Biochemist: How does a small antibody domain hold a surface that is acidic on one side and greasy on the other? The site on ribosome-binding factor A, from a candidate division Zixibacteria bacterium, pairs helices rich in aspartate and glutamate with a strand face of methionine, leucine and threonine. One side asks for positive or polar groups, the other for broad nonpolar ones. Here are the two chains.

Target: MKNFNRTDRVKAQMIRDISEYFDTELADKIKGMVTITYVKLSKDLRYASVYFSYLGEEVNRESVYSFMDRHKNNVRAYLGKVMKIRHIPEIIFKFDPSIEEGIRIEQLLHEINNDKRE
Starting nanobody: EVQLVESGGGLVQPGGSLRLSCAASGVVGHFNKYGWFRQAPGKGREFVATHARYGSISRTNYADSVKGRFTISRDNAGNSVYLQMNSLRAEDTAVYYCLFAVFIDNGEGVFAYYWGQGTQVTVSS

The predicted pose of the binder on its target:
Amino acid sequence: MKNFNRTDRVKAQMIRDISEYFDTELADKIKGMVTITYVKLSKDLRYASVYFSYLGEEVNRESVYSFMDRHKNNVRAYLGKVMKIRHIPEIIFKFDPSIEEGIRIEQLLHEINNDKRE
Amino acid sequence: EVQLVESGGGLVQPGGSLRLSCAASGVVGHFNKYGWFRQAPGKGREFVATHARYGSISRTNYADSVKGRFTISRDNAGNSVYLQMNSLRAEDTAVYYCLFAVFIDNGEGVFAYYWGQGTQVTVSS
């Protein structure tokens, strides 16, 4: 039986809540599609790297990153309202490099299959 | 393997309507988000619409150029997505692609986009 720990539960809840907030409040201000793909939490839950993918025109990538960064404190404030935990991690948005290239995704799946043979 | 097939494209006069469909097949998880993109000749793919589901609540988002004219929806099973296109204009001429965003969890957490093959929409007199 797999046991979930506190970090796994916080990570999963953050992905859901951040995705819902973004799609509800922020997505219409971006030319393109932003998807939250992964959250990496520090062990003490003080910091969260929130990874996202952007599908849209390349010329807009930097402005999309800047938009996400400018709203990180609004996202944290929202999480404070909905997550009912004493300390909400500080939010850092990052592009998810693995999603930006289809070749990398295929390579990762190949490596995973080779690891299973060990 | 997930495969997406679009249908419903065609030739239509300005002001007309079309309904695009996209059906997923293969092994799929629960999709939380999907969308439509389009590509006119000589241009990159342009965002059109997204649909995201959070429990029983759905959220949609549209590009400014199509808002009020296009409606994205999905069936209850979540394996098909639709784009209703009304009041079509010449600038809507493009190949339309559907997209599902899928999280592949095999211990490392791999995220992937699956694209359809595209369906041509032509708006001309």

Structural biologist: Residues are numbered sequentially along each chain, not by an antibody scheme. All the structures, and every verdict on binding, come from computation; nothing here has been measured. In the starting model, binder K33 in CDR1 forms a salt bridge with target D23, CDR2 lies along the acidic helix, and CDR3 covers T35, T37, S53, L55 and I99.

Biochemist: Round one is Y54I, in CDR2. Y54 packs on target S19, E20 and D23, and hydrogen-bonds to D23 and the backbone of S19. What happens?

Structural biologist: The change is strongly disfavored by the calculation. I54 keeps only its packing on D23, and the pose shifts, costing F37 its contact with M33. A likely reason is that isoleucine's side chain cannot hydrogen-bond. The parent sequence stays as it was.

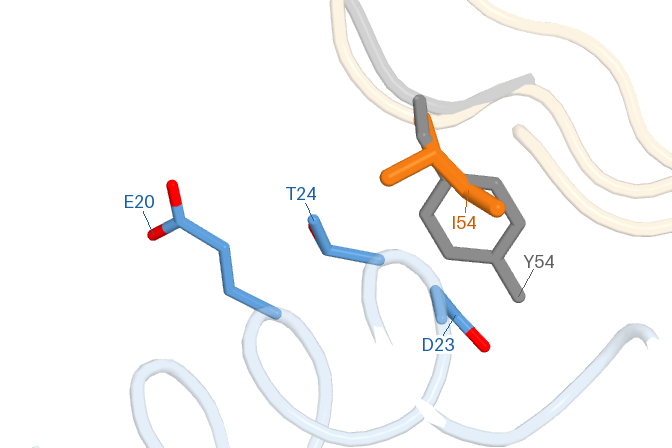
Y54I, with the old side chain in gray, the new one in orange and target residues E20, D23 and T24 in blue; the old binder is laid onto the new pose. Dashes in these pictures mark polar contacts in a single prediction; the text follows the consensus of the predictions, so the two can differ.

Biochemist: Round two joins A52G/Y54I/Y113D. A52, in CDR2, packs on D23. Y113, in CDR3, hydrogen-bonds to T35 and S53 and packs on S53, L55 and I99.

Structural biologist: Together they are predicted to be highly deleterious, and the model finds no trustworthy placement for the binder. D113 would put a negative charge against a largely nonpolar patch, which plausibly hurts, but the three changes can't be separated. The parent sequence is kept.

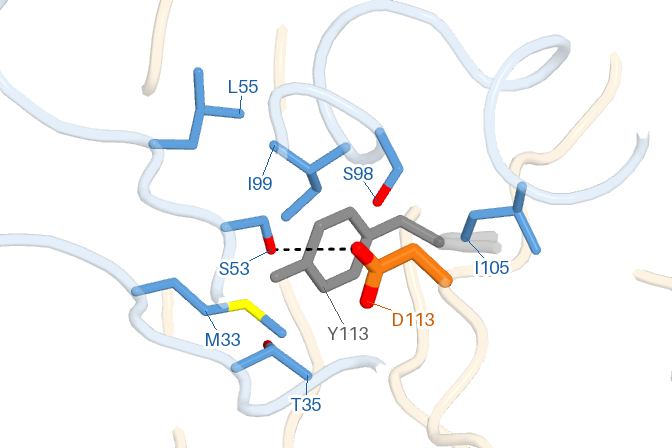
Y113D, drawn with target residues M33, T35, S53, L55, S98, I99 and I105.

Biochemist: Round three stays in CDR3 with L99Y/A112H/Y113F. L99 packs on M33, while A112 has no steady contact with the target.

Structural biologist: This set is predicted to be harmful, though less severely than the first two. Y99 still packs on M33 and H112 touches nothing steadily. F113 packs on T35, T37 and I99 but has no hydroxyl to hydrogen-bond with. The pose moves too: R59 gains a salt bridge with D28, while K33 and F37 lose M33. No single change can be blamed, and none is kept.

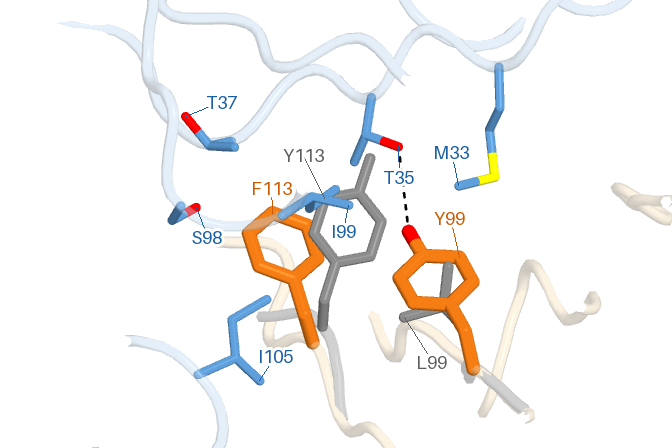
Y113F and L99Y, with the old binder laid onto the new pose and target residues M33, T35, T37, S98, I99 and I105 drawn.

Biochemist: Round four is I104V, also in CDR3, at a residue with no steady target contact.

Structural biologist: It is predicted to be neutral. V104 makes no steady contact either, and it is a similar nonpolar side chain, so little at the interface should change. The parent sequence still stands.

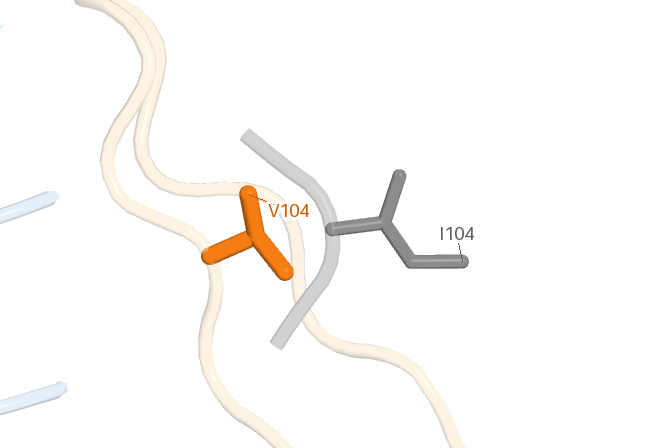
I104V, with the old binder laid onto the new pose; no target residue is close enough to be drawn.

Biochemist: Round five is K33N/V110A/Y113K. K33 pairs with D23, packs on M33 and hydrogen-bonds to the backbone of V34. V110, in CDR3, has no steady contact.

Structural biologist: Binding is predicted to diminish sharply, and no reliable pose emerges. N33 lacks the charge for a salt bridge with D23, and K113 brings a charge to the nonpolar patch. Either could contribute, but the round doesn't say which. All three are dropped.

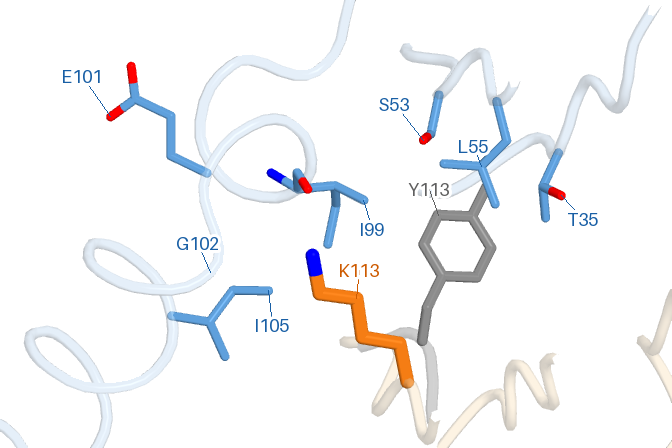
Y113K, with the variant laid onto the earlier design's pose and target residues T35, S53, L55, I99, E101, G102 and I105 drawn.

Biochemist: Round six brings Y54I back, now as F31D/Y54I/G109V. F31 in CDR1 and G109 in CDR3 both lack steady target contacts.

Structural biologist: This combination is favored by the calculation, and all three changes carry forward into a new parent sequence. I54 packs on E20, but the old tyrosine's hydrogen bonds are gone, as is Y113's to T35. D31 and V109 make no steady contact themselves. The pose shifts: binder D64 forms a salt bridge with target K31, and F103 packs on T37. Those gains may help, but the contacts don't fully explain why Y54I is tolerated here and not alone.

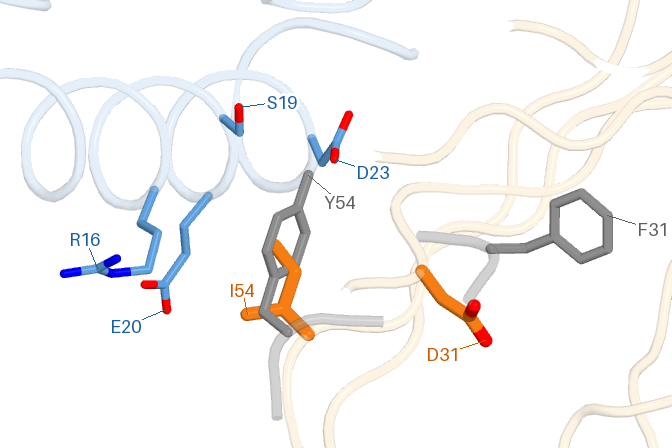
Y54I and F31D, drawn with target residues R16, S19, E20 and D23.

Biochemist: Round seven cuts into CDR3 with F103I/F111N/Y113A. In the new parent, F103 packs on I15 and T37, F111 on T35, T37 and I99, and Y113 on S53, L55, I99 and I103, with a hydrogen bond to S53.

Structural biologist: The calculation disfavors it heavily. I103 only grazes S19, N111 keeps T37 alone, with a hydrogen bond to its backbone, and A113 keeps just I99. Replacing three aromatic rings with smaller side chains probably gives up too much nonpolar contact, though their shares are unknown. The parent sequence is unchanged.

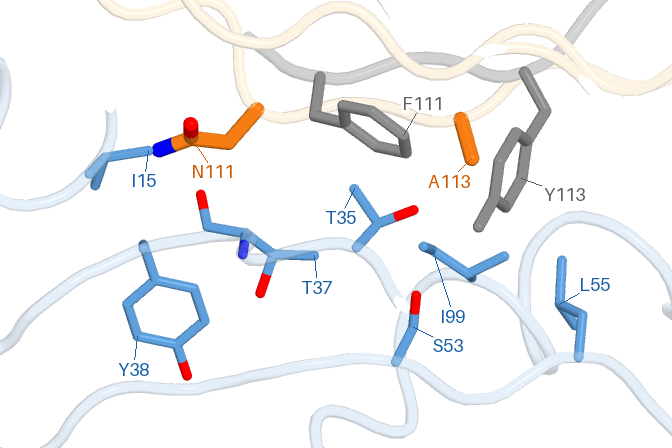
Y113A and F111N, drawn with target residues I15, T35, T37, Y38, S53, L55 and I99.

Biochemist: Round eight is N32T/K33V/I54Y, which returns the tyrosine to position 54. N32, in CDR1, has no steady contact.

Structural biologist: It is predicted to be very harmful, with no dependable pose. Valine at 33 cannot form the salt bridge with D23, a plausible cost that Y54 evidently doesn't cover. The round can't isolate either effect, and the parent sequence keeps I54.

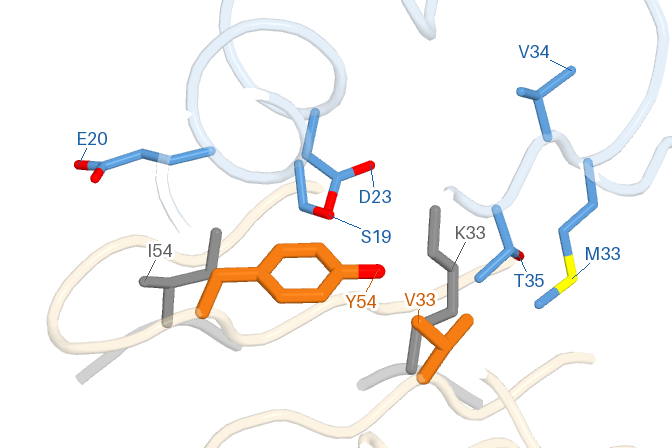
I54Y and K33V, with the variant laid onto the earlier design's pose and target residues S19, E20, D23, M33, V34 and T35 drawn.

Biochemist: Round nine is N32L/R59Y/Y113L. R59, in CDR2, packs on D23 and T24.

Structural biologist: These changes are predicted to be markedly deleterious, again without a pose to rely on. Y59 loses a positive charge beside an acidic helix, and L113 loses both ring and hydroxyl. Those are possible causes, not separated ones. Nothing carries forward.

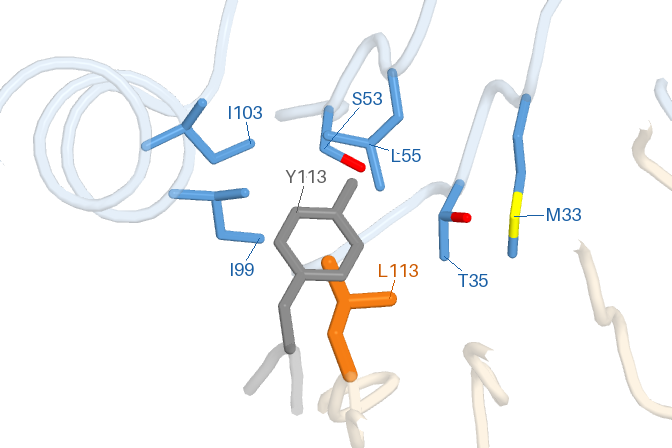
Y113L, drawn with target residues M33, T35, S53, L55, I99 and I103.

Biochemist: Round ten tests Y113F by itself.

Structural biologist: Alone, it is predicted to diminish binding greatly. The hydrogen bond to S53 disappears. F113 packs on T35, T37, L55 and E101, and the pose shifts, with F103 and F111 both losing T37. The likely cost is the missing hydroxyl, with nothing polar replacing it. Y113 remains in the parent sequence.

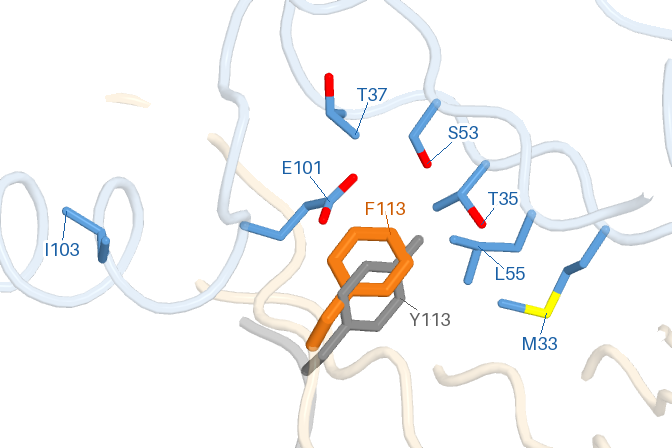
Y113F, drawn with target residues M33, T35, T37, S53, L55, E101 and I103.

Biochemist: Round eleven is K33I/A52S/F103I.

Structural biologist: The calculation turns firmly against it, and the placement is unreliable. I33 has no charge to offer D23, which fits the earlier neutral replacements at 33, but S52 and I103 changed as well. The parent sequence holds.

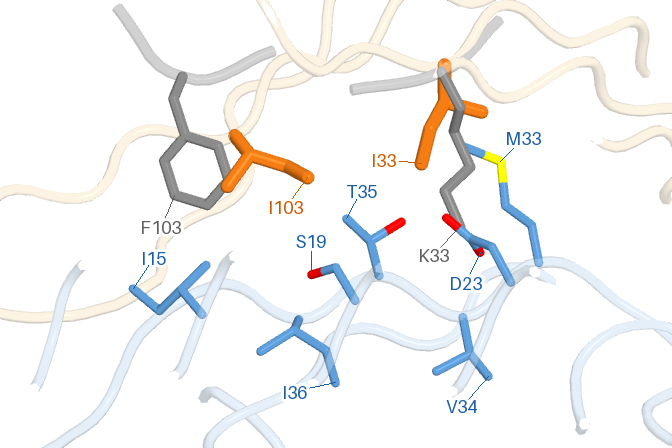
K33I and F103I, with the variant laid onto the earlier design's pose and target residues I15, S19, D23, M33, V34, T35 and I36 drawn.

Biochemist: Round twelve keeps the positive charge at 33: K33R/F103L/F111L.

Structural biologist: It is still predicted to be badly harmful, with no pose worth trusting. Leucines at 103 and 111 remain nonpolar but lose the flat aromatic surface, which may matter. Arginine's own effect stays hidden. None of the three is retained.

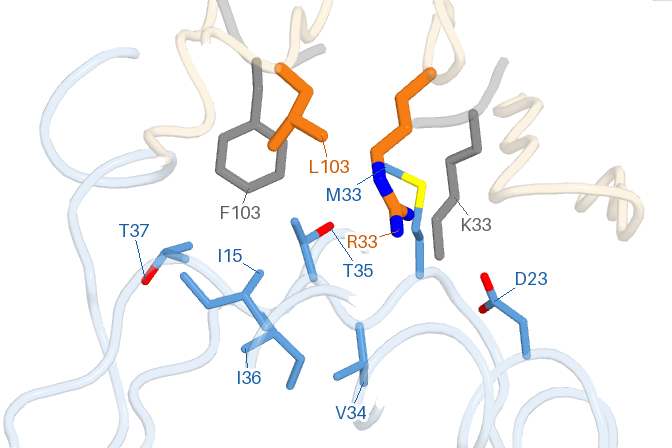
K33R and F103L, drawn with target residues I15, D23, M33, V34, T35, I36 and T37.

Biochemist: Round thirteen tries arginine again, in K33R/I54L/R59P.

Structural biologist: This one is predicted to be deleterious, by a smaller margin. R33 keeps the salt bridge with D23 but loses M33 and the hydrogen bond to V34's backbone. L54 and P59 have no steady contacts. New ones elsewhere, including a salt bridge from R53 to E20, don't make up the difference. Lost contact across CDR1 and CDR2 is the simplest reading. The parent sequence stays.

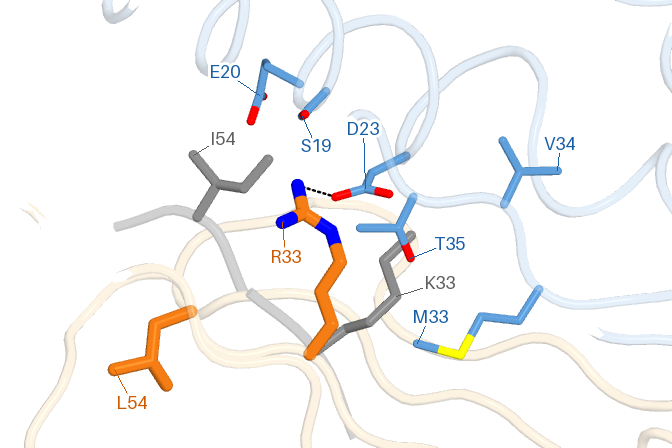
K33R and I54L, drawn with target residues S19, E20, D23, M33, V34 and T35.

Biochemist: Round fourteen is a single change, G55N, in CDR2. G55 has no steady target contact.

Structural biologist: It is predicted to be beneficial, and N55 joins the parent sequence. The new side chain hydrogen-bonds to D17 and E20, and after a shift in pose I54 also packs on R16 and S19. A polar, uncharged amide probably suits this acidic helix.

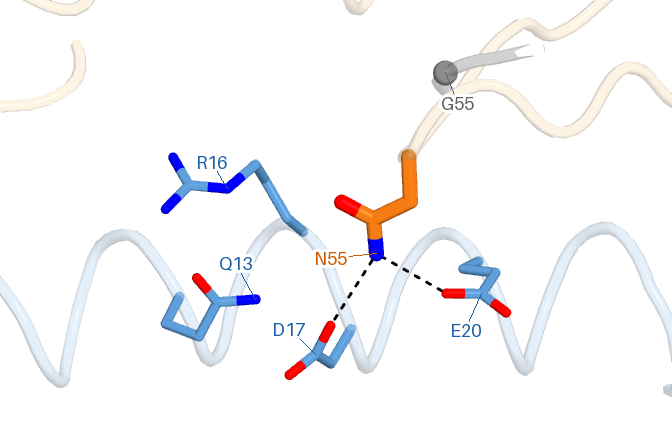
G55N, with the old binder laid onto the new pose and target residues Q13, R16, D17 and E20 drawn.

Biochemist: Round fifteen is T50I/I54H/F103M. T50, in CDR2, packs on M33, and F103 now packs on I15 and I36.

Structural biologist: It is predicted to be severely harmful. I50 still packs on M33, and H54 even gains a hydrogen bond to D23. But M103 makes only a fleeting contact with I15, F37 and F47 lose M33, and N55 loses D17. The weakened nonpolar contact may outweigh the new polar one. All three are discarded.

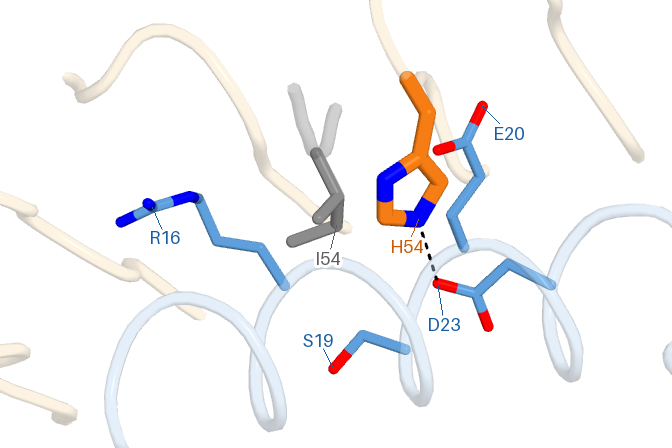
I54H, drawn with target residues R16, S19, E20 and D23.

Biochemist: Round sixteen brings phenylalanine back to 113, in V110R/A112V/Y113F. V110 and A112 have no steady contacts, and Y113 hydrogen-bonds to S53 and packs on S53 and L55.

Structural biologist: The trio is predicted to boost binding, and all of it is carried forward. R110 forms a salt bridge with D96 and packs on Y38. F113 gives up the hydrogen bond but packs on T35, T37, S53, L55 and I99. V112 touches nothing steadily. The new charge pair may offset the lost hydroxyl, though no variant tests that separately.

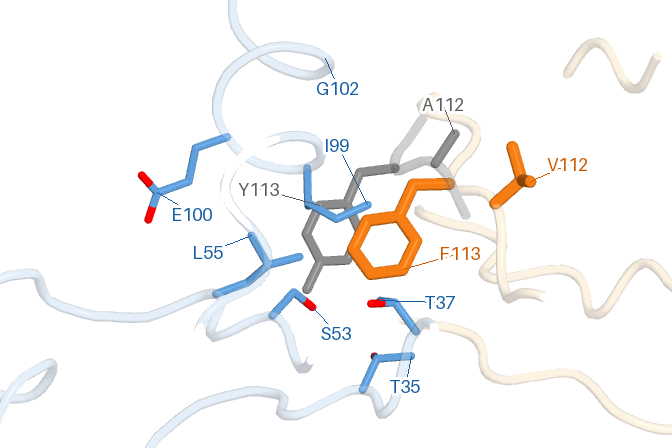
Y113F and A112V, drawn with target residues T35, T37, S53, L55, I99, E100 and G102.

Biochemist: So which design ends up on top?

Structural biologist: The last one, predicted to be far better than the start. It carries F31D, Y54I, G55N, G109V, V110R, A112V and Y113F.

Final nanobody: EVQLVESGGGLVQPGGSLRLSCAASGVVGHDNKYGWFRQAPGKGREFVATHARINSISRTNYADSVKGRFTISRDNAGNSVYLQMNSLRAEDTAVYYCLFAVFIDNGEVRFVFYWGQGTQVTVSS

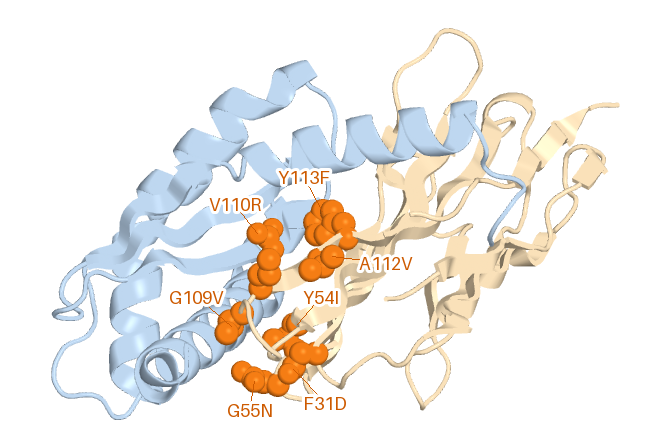
The whole final complex, with the target in pale blue, the binder in pale orange, and the side chains that differ from the start as orange spheres.

Biochemist: What does this target want from a binder, then?

Structural biologist: On the acidic side, the predictions favor lysine at 33, reaching D23, M33 and V34 at once. Every replacement there sits in a losing set, even arginine, though never alone. They favor asparagine at 55, the clearest single gain, and arginine at 59, whose two replacements both came in losing sets. Position 54 depends on context: isoleucine fails alone in the starting design but works in the later ones.

On the nonpolar side, they favor phenylalanine at 103 and 111, since smaller or non-aromatic side chains appear only in losing sets. Position 113 wants an aromatic ring: tyrosine in the earlier designs, phenylalanine once R110 and V112 are present. R110 itself appears to suit D96.

What to avoid, by the same predictions, is charge or a small side chain at 113, loss of the positive charge at 33, and trimming the CDR3 aromatics. Most of those warnings come from combined changes, so they are leanings, not proofs, and whether any of these designs really binds remains unknown.